# Nanobody Design Against an ArsR/SmtB-Family Transcription Factor

Target, an ArsR/SmtB-family transcription factor from Pseudomonadota: MNEDQAVSALGALAHAQRLRVFRALVVAGPAGLNPSVIADQLGIARSALSFHLKELAHAHLVSVEQQGRNLIYRADFSCMNGLLGYLTEHCCEGAACDRKTAL

Starting nanobody: QVQLQESGGGLVQPGGSLRLSCSASGSTSNIITMGWYRQALGKQRELVANIWESGLIRYIDSVKGRFTISRDNAKNMVYLQMNSLKPEDTAVYFCNALKNIDEENFEYDEYWGQGTQVTVSS

Predicted starting complex, target first:
């Protein structure tokens, strides 16, 4: 994951409703949720939810699957793991840890 | 209303190749996915591959590395390049499209082609 991808993912999560949508998909796990269920569970207006799902998908934080006339959204942990790896890269393993705080 | 027209099916020997094409016509705005399903004799129709307007692609495991899906959004075409064909790939292949008809209510319409026979036999 590069800096531009990390900024895209962080920007997509930096919205209260969008974060709730992402977390609902995390809780749903591999089964995922369709958009109507997400809107009903979170009490989010459907037009706002549609925009949030597009933003999350564009940032690769969620995946979408067609099942007949329905769409199923799932959290994409590949992107999240890449983001966490980027943010923690060179922490205690590659950069000097501040040993003074241990005292 | 979306009409799907398939071409490129036929008889081929094991190890051979075929290229399926599907064109969408009519009210083709807001088609969010195009793809291919197949139905072998006595079996349920199954996804083979689809491609999203965004460029996202999915394959079933049995065709990964052998089949390649591509999409021309400007022409509303989808293609399936099938290489290293096996007898178990024998099926009727159907083009599928999903259209977003009401984004605010998450309503979609699904469209199907008539199907094209692919037969892999010596």
């Amino acid at each position: 994951m590069n800096e531009d991808q990390a900024v895209s993912a962080l920007g997509a999560l930096a919205h209260a409703q969008r974060l709730r949508v992402f977390r609902a998909l995390v809780v749903a796990g591999p089964a995922g949720l369709n958009p109507s269920v997400i809107a009903d569970q979170l009490g989010i207006a459907r037009s706002a939810l549609s925009f949030h799902l597009k933003e999350l998908a564009h940032a690769h934080l969620v995946s979408v699957e067609q099942q007949g006339r329905n769409l199923i959204y799932r959290a994409d942990f590949s992107c999240m793991n890449g983001l966490l790896g980027y943010l923690t890269e060179h922490c205690c393993e590659g950069a000097a840890c501040d040993r003074k705080t241990a005292l | 209303q979306v009409q799907l027209q398939e071409s490129g099916g036929g008889l081929v020997q094991p190890g051979g190749s075929l290229r399926l094409s599907c064109s969408a016509s009519g009210s083709t705005s807001n088609i969010i996915t195009m793809g291919w399903y197949r139905q072998a004799l006595g079996k349920q129709r199954e996804l083979v591959a689809n491609i999203w307007e965004s460029g996202l692609i999915r394959y079933i495991d049995s065709v990964k590395g052998r089949f390649t899906i591509s999409r021309d959004n400007a022409k509303n075409m989808v293609y399936l390049q099938m290489n290293s064909l096996k007898p178990e790939d024998t099926a009727v292949y159907f083009c599928n499209a999903l259209k977003n008809i009401d984004e605010e209510n998450f309503e979609y319409d699904e469209y199907w082609g008539q199907g094209t026979q692919v037969t892999v036999s010596s």

## The site and the starting interface

Structures and binding changes alike are computed by a prediction model, not measured in the lab. Residues are numbered sequentially along each chain, so nanobody positions do not follow an antibody scheme.

The starting nanobody meets two kinds of surface. On the target's helices, P35, S36, R46, L49 and S50 surround binder F106, in CDR3. On its strands and the adjoining loop, V64, E65, Q66, G68, R69 and L71 face the rest of the binder. There, W52 in CDR2 packs on V64, E65 and L71, while L98 and Y108 in CDR3 cover R69 and its neighbors. Binder T33, N96 and E110 each hydrogen-bond to target Q66.

Each candidate below is compared with the parent sequence, meaning the best design so far.

## R58N/E110D

Binder R58, in CDR2, hydrogen-bonds to the backbone of target V64. E110, late in CDR3, hydrogen-bonds to Q66 and packs on G68. Both substitutions shorten the side chain.

The pair is predicted to be strongly harmful, and the parent sequence stays. The model finds no reliable placement for this candidate, so there are no new contacts to read. Aspartate keeps the charge of E110 but is shorter, and may not reach Q66 as well; the pair leaves the two effects unseparated.

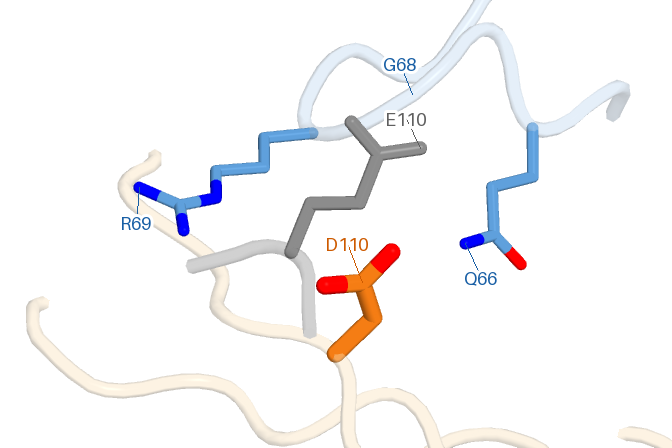
E110D near target residues Q66, G68 and R69, with the old side chain gray, the new one orange and the target blue. Only one of the repeated predictions is pictured each time, with dashes for its possible hydrogen bonds; some don't hold up in repeat predictions, and the text doesn't count them.

## N105Y/F106K

Both positions are in CDR3. Binder N105 lies at the edge of target S36 and R46, with little contact. F106 packs on P35, S36, R46, L49 and S50.

Predicted binding is greatly reduced, and the parent sequence is kept. Again the model offers no dependable pose. A likely reason is that lysine replaces an aromatic ring with a positive charge close to target R46, though N105Y may contribute.

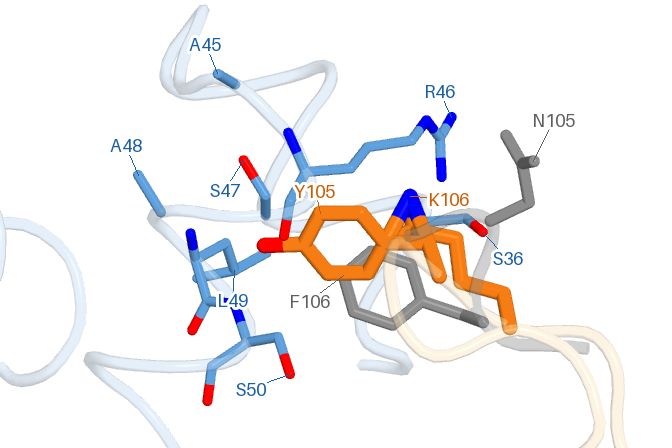
N105Y and F106K laid onto the earlier design's pose, near target residues S36, R46, L49 and S50.

## T33I/W52Y/G55E

Binder T33, in CDR1, hydrogen-bonds to target Q66. In CDR2, W52 packs on V64, E65 and L71, while G55 has no lasting contact.

Together these substitutions are computed to be favorable, and all three carry forward into the parent sequence. I33 gives up the hydrogen bond and only grazes Q66 and L71. Y52 now packs on A57 and V64 and hydrogen-bonds to Y73. E55 packs on H58 and hydrogen-bonds to both its side chain and its backbone, and nearby L56 gains packing on A57 and H60. The new polar contacts probably outweigh the one lost at position 33, but the gain belongs to the set.

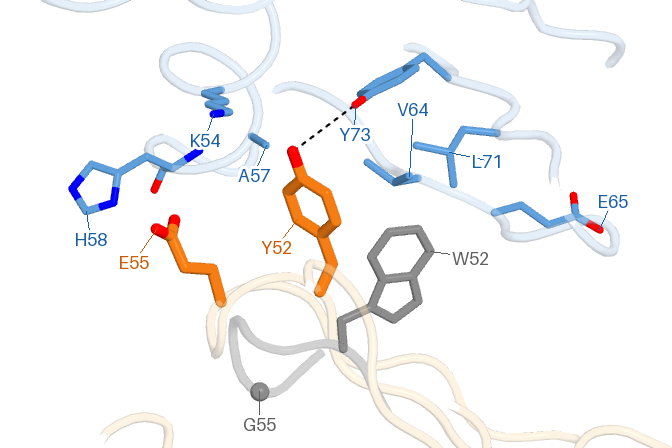
W52Y and G55E near target residues A57, H58, V64 and Y73.

## E104K/Y108F/D109Q

All three sit in CDR3. Binder E104 lightly touches target R46 and S47, Y108 packs on R69 and L71, and D109 forms a salt bridge with R69.

This candidate is predicted to weaken binding, so the parent sequence stands. F108 keeps the packing on R69 and L71, K104 still skims R46, and Q109 merely grazes R69. The clearest loss is the charge pairing at 109, since glutamine is neutral; K104 also brings a positive charge toward R46.

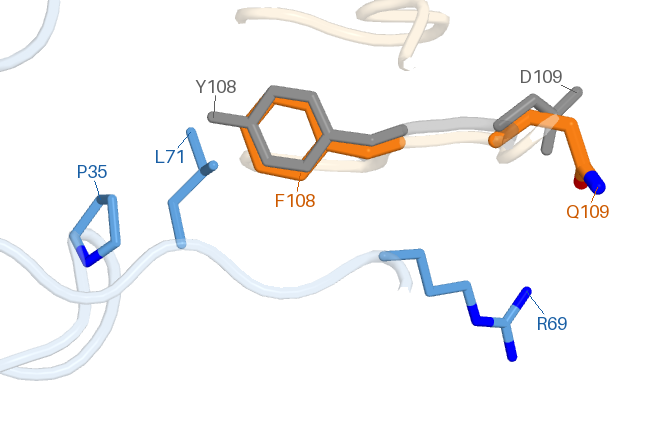
Y108F and D109Q near target residues P35, R69 and L71.

## E53D/E55G/E110L

In CDR2, binder E53 scarcely contacts target K54, and E55 packs on and hydrogen-bonds to H58. In CDR3, E110 hydrogen-bonds to Q66 and packs on G68.

The combination is computed to be unfavorable, and none of it is kept. D53 gains a salt bridge with K54, but G55 has no steady contact and L110 keeps only the packing on G68. Y52 also loses A57 and Y73, though it gains a hydrogen bond to the backbone of V64. Removing two polar side chains that had partners is the likely cost.

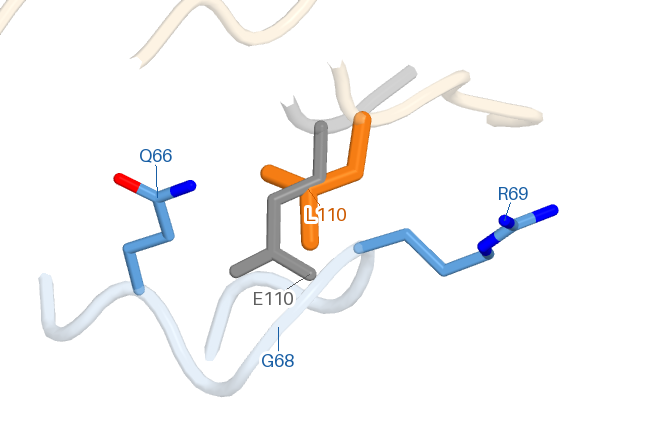
E110L near target residues Q66, G68 and R69.

## R58N/L98I

Binder R58 now packs on target E65. L98, in CDR3, packs on Q66 and L71.

Predicted binding is reduced, and the parent sequence is unchanged. N58 hydrogen-bonds to the backbone of V64, while I98 keeps Q66 but loses L71. Isoleucine is as greasy as leucine but differently shaped, which may explain the lost packing; N58's new bond evidently does not compensate.

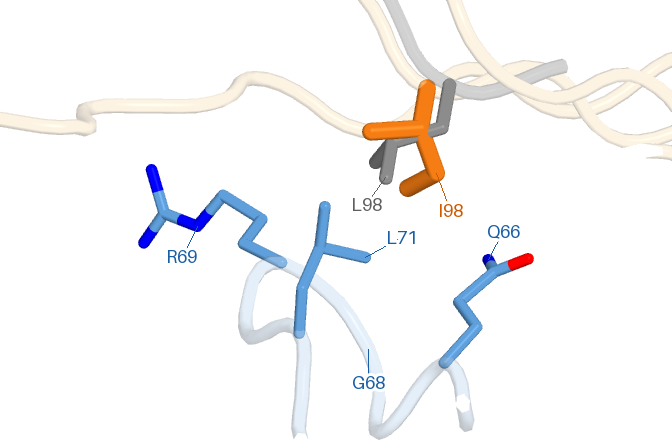
L98I near target residues Q66, G68, R69 and L71.

## E53D/N100D

Binder E53 has only slight contact with target K54, and N100, in CDR3, has none that lasts.

Predicted binding is essentially unchanged, so neither substitution is adopted. D53 forms a salt bridge with K54 and D100 one with R46, while the backbones of D102 and E103 hydrogen-bond to R46, which E103 also packs against. Meanwhile Y52 loses A57, L56 loses H60 and F106 loses S50. The new charge pairs may simply be offset by the lost packing.

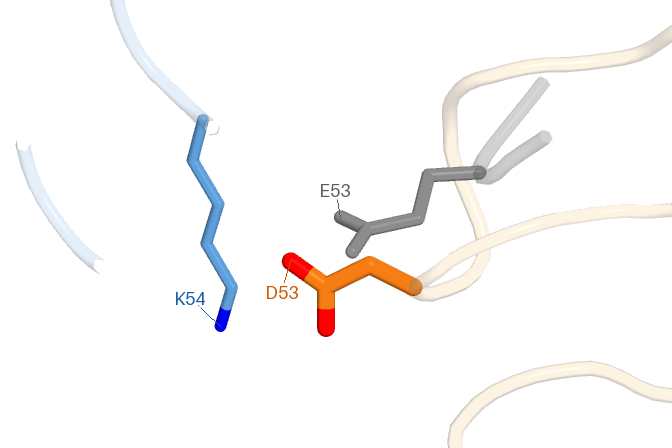
E53D near target residue K54.

## E55D/L56D

Binder E55 packs on and hydrogen-bonds to target H58. Beside it, L56 packs on A57, H60 and S63.

The pair is predicted to be harmful, and the parent sequence remains. D55 makes no steady contact, and D56 only skims H60. Y52 loses A57 and Y73, although it gains a hydrogen bond to the backbone of Q66, and E103 gains one to S50. Aspartate is shorter than glutamate at 55 and far more polar than leucine at 56, so both changes plausibly cost contact.

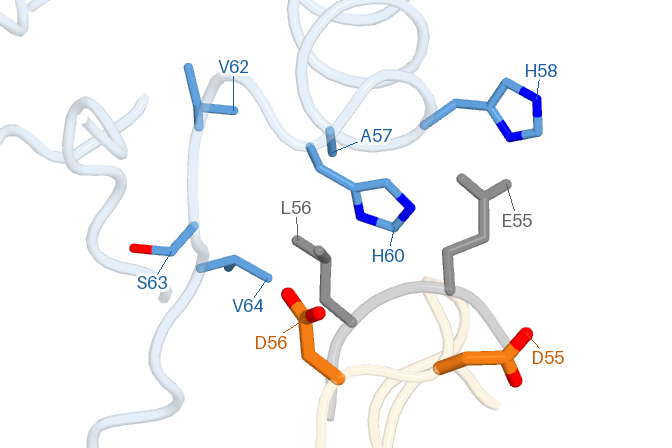
E55D and L56D near target residues A57, H58, H60 and S63.

## E103K/Y108R/D109N

These are CDR3 positions. Binder E103 forms a salt bridge with target K54, Y108 packs on R69 and L71, and D109 pairs with R69.

Predicted binding is greatly reduced, and nothing carries forward. The model settles on no trustworthy pose. The set removes two negative charges and adds two positive ones near target K54 and R69, so charge repulsion is a reasonable suspicion.

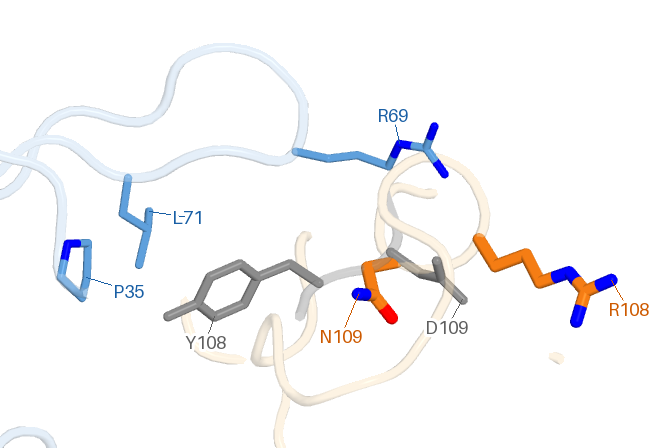
Y108R and D109N laid onto the earlier design's pose, near target residues P35, R69 and L71.

## R58N/F106S/Y108R

Binder R58 packs on target E65, F106 fills the space among P35, S36, R46, L49 and S50, and Y108 covers R69 and L71.

This candidate is computed to be strongly unfavorable, leaving the parent sequence in place. No confident arrangement emerges. Two aromatic rings disappear at once, one for a small polar residue and one for a positive charge near R69; their shares cannot be separated.

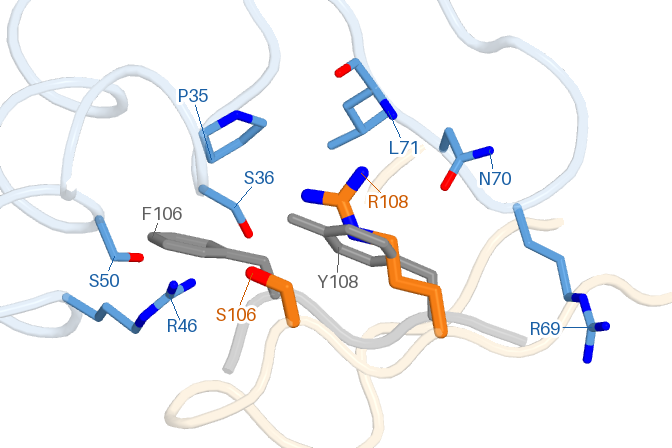
F106S and Y108R laid onto the earlier design's pose, near target residues P35, R46, R69 and L71.

## F106K/E110D

Binder F106 holds the same helix contacts, and E110 hydrogen-bonds to target Q66 while packing on G68.

The pair is predicted to weaken binding severely, so the parent sequence is retained. The placement is once more too uncertain to interpret. Lysine lacks the aromatic ring and brings positive charge near R46, which probably matters, but E110D is present too.

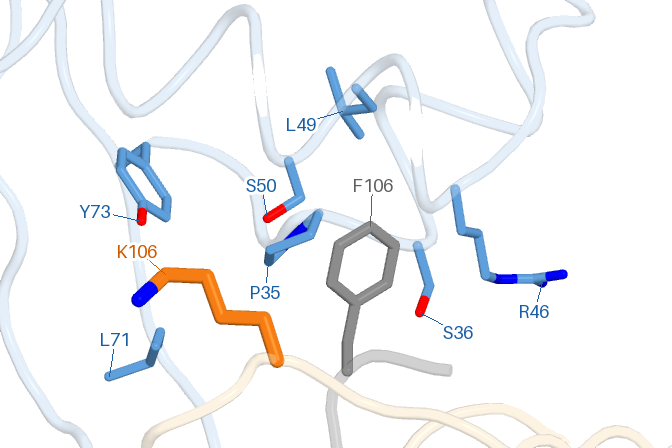
F106K near target residues P35, S36, R46, L49 and S50.

## R58E/N96T/L98W

Binder R58 packs on target E65. In CDR3, N96 hydrogen-bonds to Q66, and L98 packs on Q66 and L71.

The trio is predicted to be strongly harmful, and the parent sequence holds. No usable pose results. E58 would place like charge near E65, and tryptophan is much bulkier than leucine; either could contribute.

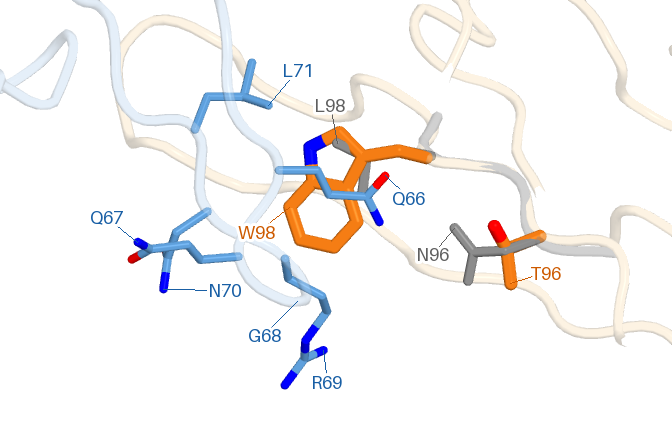
N96T and L98W laid onto the earlier design's pose, near target residues Q66, G68, R69 and L71.

## E53D/S54G/R58K

All three lie in CDR2. Binder E53 grazes target K54, S54 has no steady contact, and R58 packs on E65.

Predicted binding is improved, and all three substitutions join the parent sequence. D53 packs on and hydrogen-bonds to H58, where L56 also gains packing. G54 remains without contact, and K58 only brushes E65. Y52 loses A57, L56 loses H60 and F106 loses S50. The polar contact from D53 is one plausible benefit, but the contacts do not fully explain the gain.

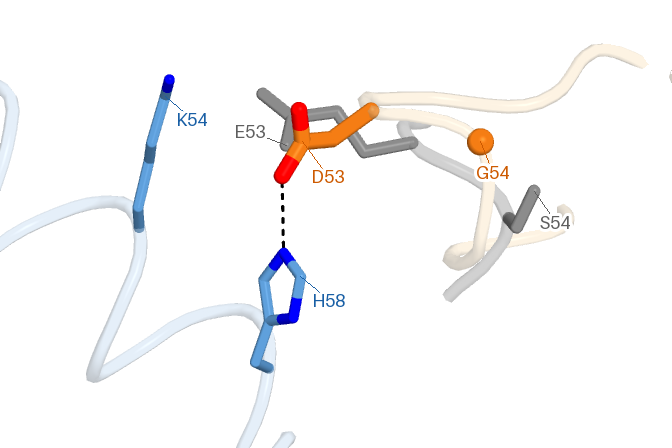
E53D and S54G near target residues K54 and H58.

## N30D/I32V

Both are in CDR1. Binder N30 has no steady contact with the target, and I32 lightly touches L71.

The pair is predicted to be harmless but no better, and is not adopted. D30 still contacts nothing lasting, and V32 loses its slight touch on L71. With so little contact to begin with, a small effect is unsurprising.

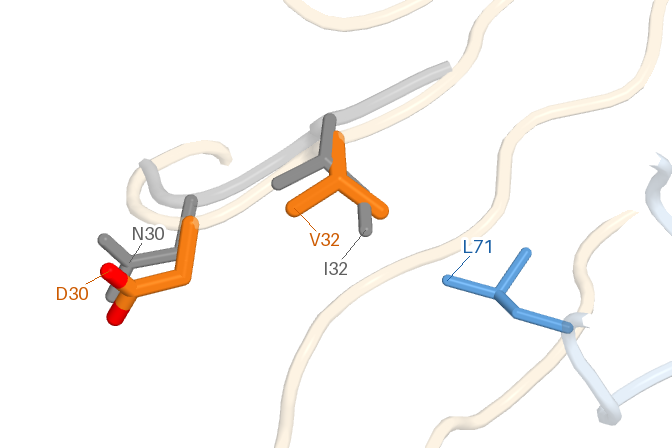
N30D and I32V near target residue L71.

## I57T/N100D

Neither binder I57, in CDR2, nor N100, in CDR3, holds a steady contact with the target.

Together they are predicted to strengthen binding, and both enter the parent sequence. T57 and D100 still make no steady contact. Elsewhere, Y52 packs on A57 and Y73, and K58 hydrogen-bonds to the backbone of V64. Any benefit is therefore likely to be indirect, and the contacts do not show how it arises.

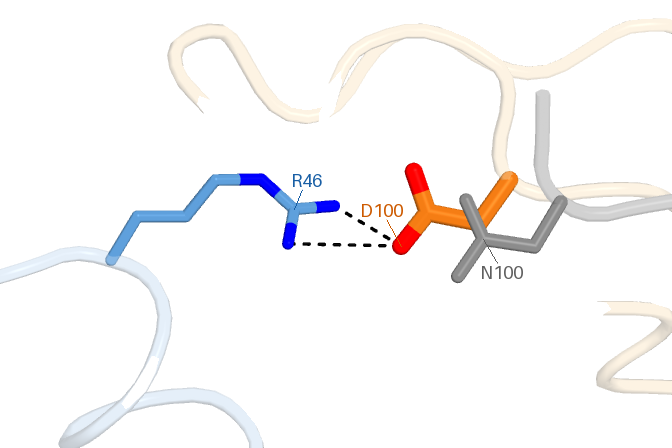
N100D near target residue R46.

## I33A/E103W

Binder I33 lightly touches target Q66 and L71, and E103 grazes R46.

The pair is computed to be strongly unfavorable, and the parent sequence stays. A33 touches only Q66, while W103 packs on S47. Y52 loses A57 and Y73, and D53 loses its packing on H58. Replacing a negative residue near R46 with a large neutral one may disturb the fit, but the contacts hardly account for so large a drop.

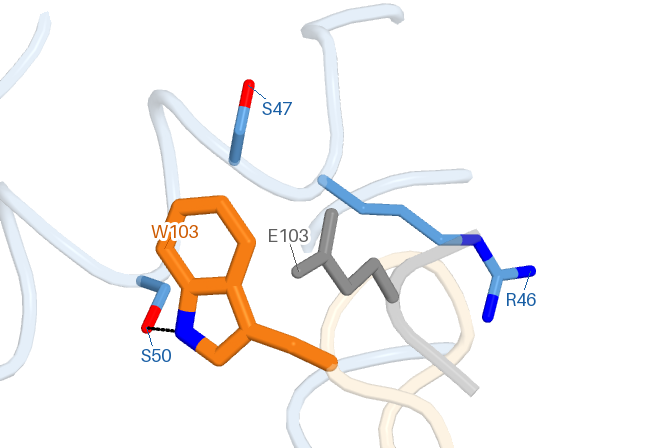
E103W near target residues R46, S47 and S50.

## L56F/N105P/D109S

Binder L56 packs on target A57 and H58, N105 skims S36 and R46, and D109 forms a salt bridge with R69.

Predicted binding is greatly reduced, and none of these changes is kept. F56 retains A57 and H58 and adds H60. P105 packs on R46 and hydrogen-bonds to it through its backbone, and F106 gains S50. But S109 has no steady contact, Y52 loses A57 and Y73, and D53 loses K54. Losing the charge pair with R69 is the plainest deficit, though not a proven sole cause.

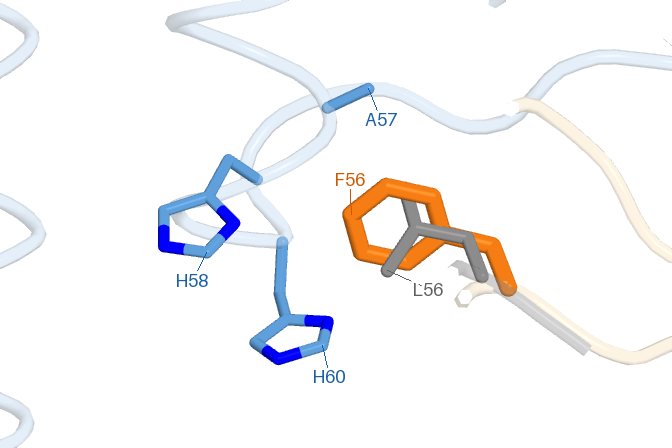
L56F near target residues A57, H58 and H60.

## The final design

The final design is the parent sequence after I57T/N100D. It differs from the start by T33I, W52Y, E53D, S54G, G55E, I57T, R58K and N100D. Its predicted binding is much improved over the start, with moderate confidence in the interface.

Final nanobody: QVQLQESGGGLVQPGGSLRLSCSASGSTSNIIIMGWYRQALGKQRELVANIYDGELTKYIDSVKGRFTISRDNAKNMVYLQMNSLKPEDTAVYFCNALKDIDEENFEYDEYWGQGTQVTVSS

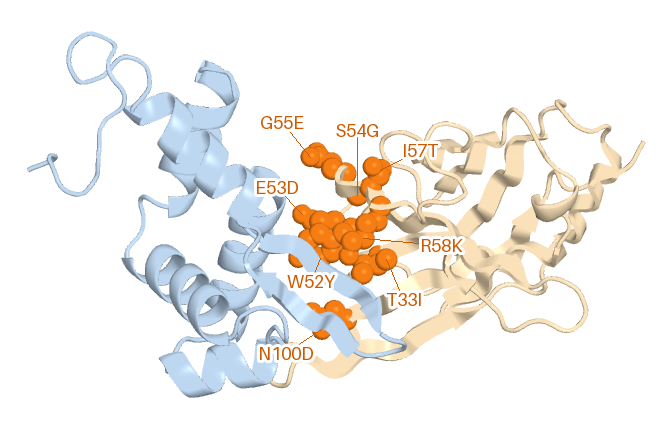
The whole final complex, with the target pale blue, the binder pale orange and the side chains changed from the start shown as orange spheres.

## What this target wants from a binder

The predictions favor an aromatic side chain at binder 106, set among target P35, S36, R46 and L49. Lysine and serine there appear only in strongly harmful candidates, always with other changes. At 108, an aromatic residue suits R69 and L71: phenylalanine preserves those contacts, though its candidate is unfavorable overall, while arginine occurs only in strongly harmful sets.

Target R69 favors an acidic partner, supplied by D109. Glutamine, asparagine and serine all appear in weaker candidates, never alone. Near Q66, the predictions favor keeping N96, L98 and E110: polar groups to hydrogen-bond, and a leucine to pack. Every tested replacement at these three positions belongs to a losing combination.

In CDR2, Y52 suits A57, V64 and Y73, and D53 and E55 suit the K54 and H58 region. Shortening or removing E55 accompanies weaker predictions. D53 is less clear-cut, appearing in worse, unchanged and improved candidates. L56 favors a greasy residue of moderate size, since aspartate and phenylalanine both sit in losing sets. K58 reaches the V64 backbone, and glutamate near E65 looks risky.

Above all, the predictions advise against adding positive charge near R46, K54 or R69, or giving up aromatic packing at 106. The gains linked to S54G, I57T and N100D are less instructive, because those residues make no steady contact and were never tested alone.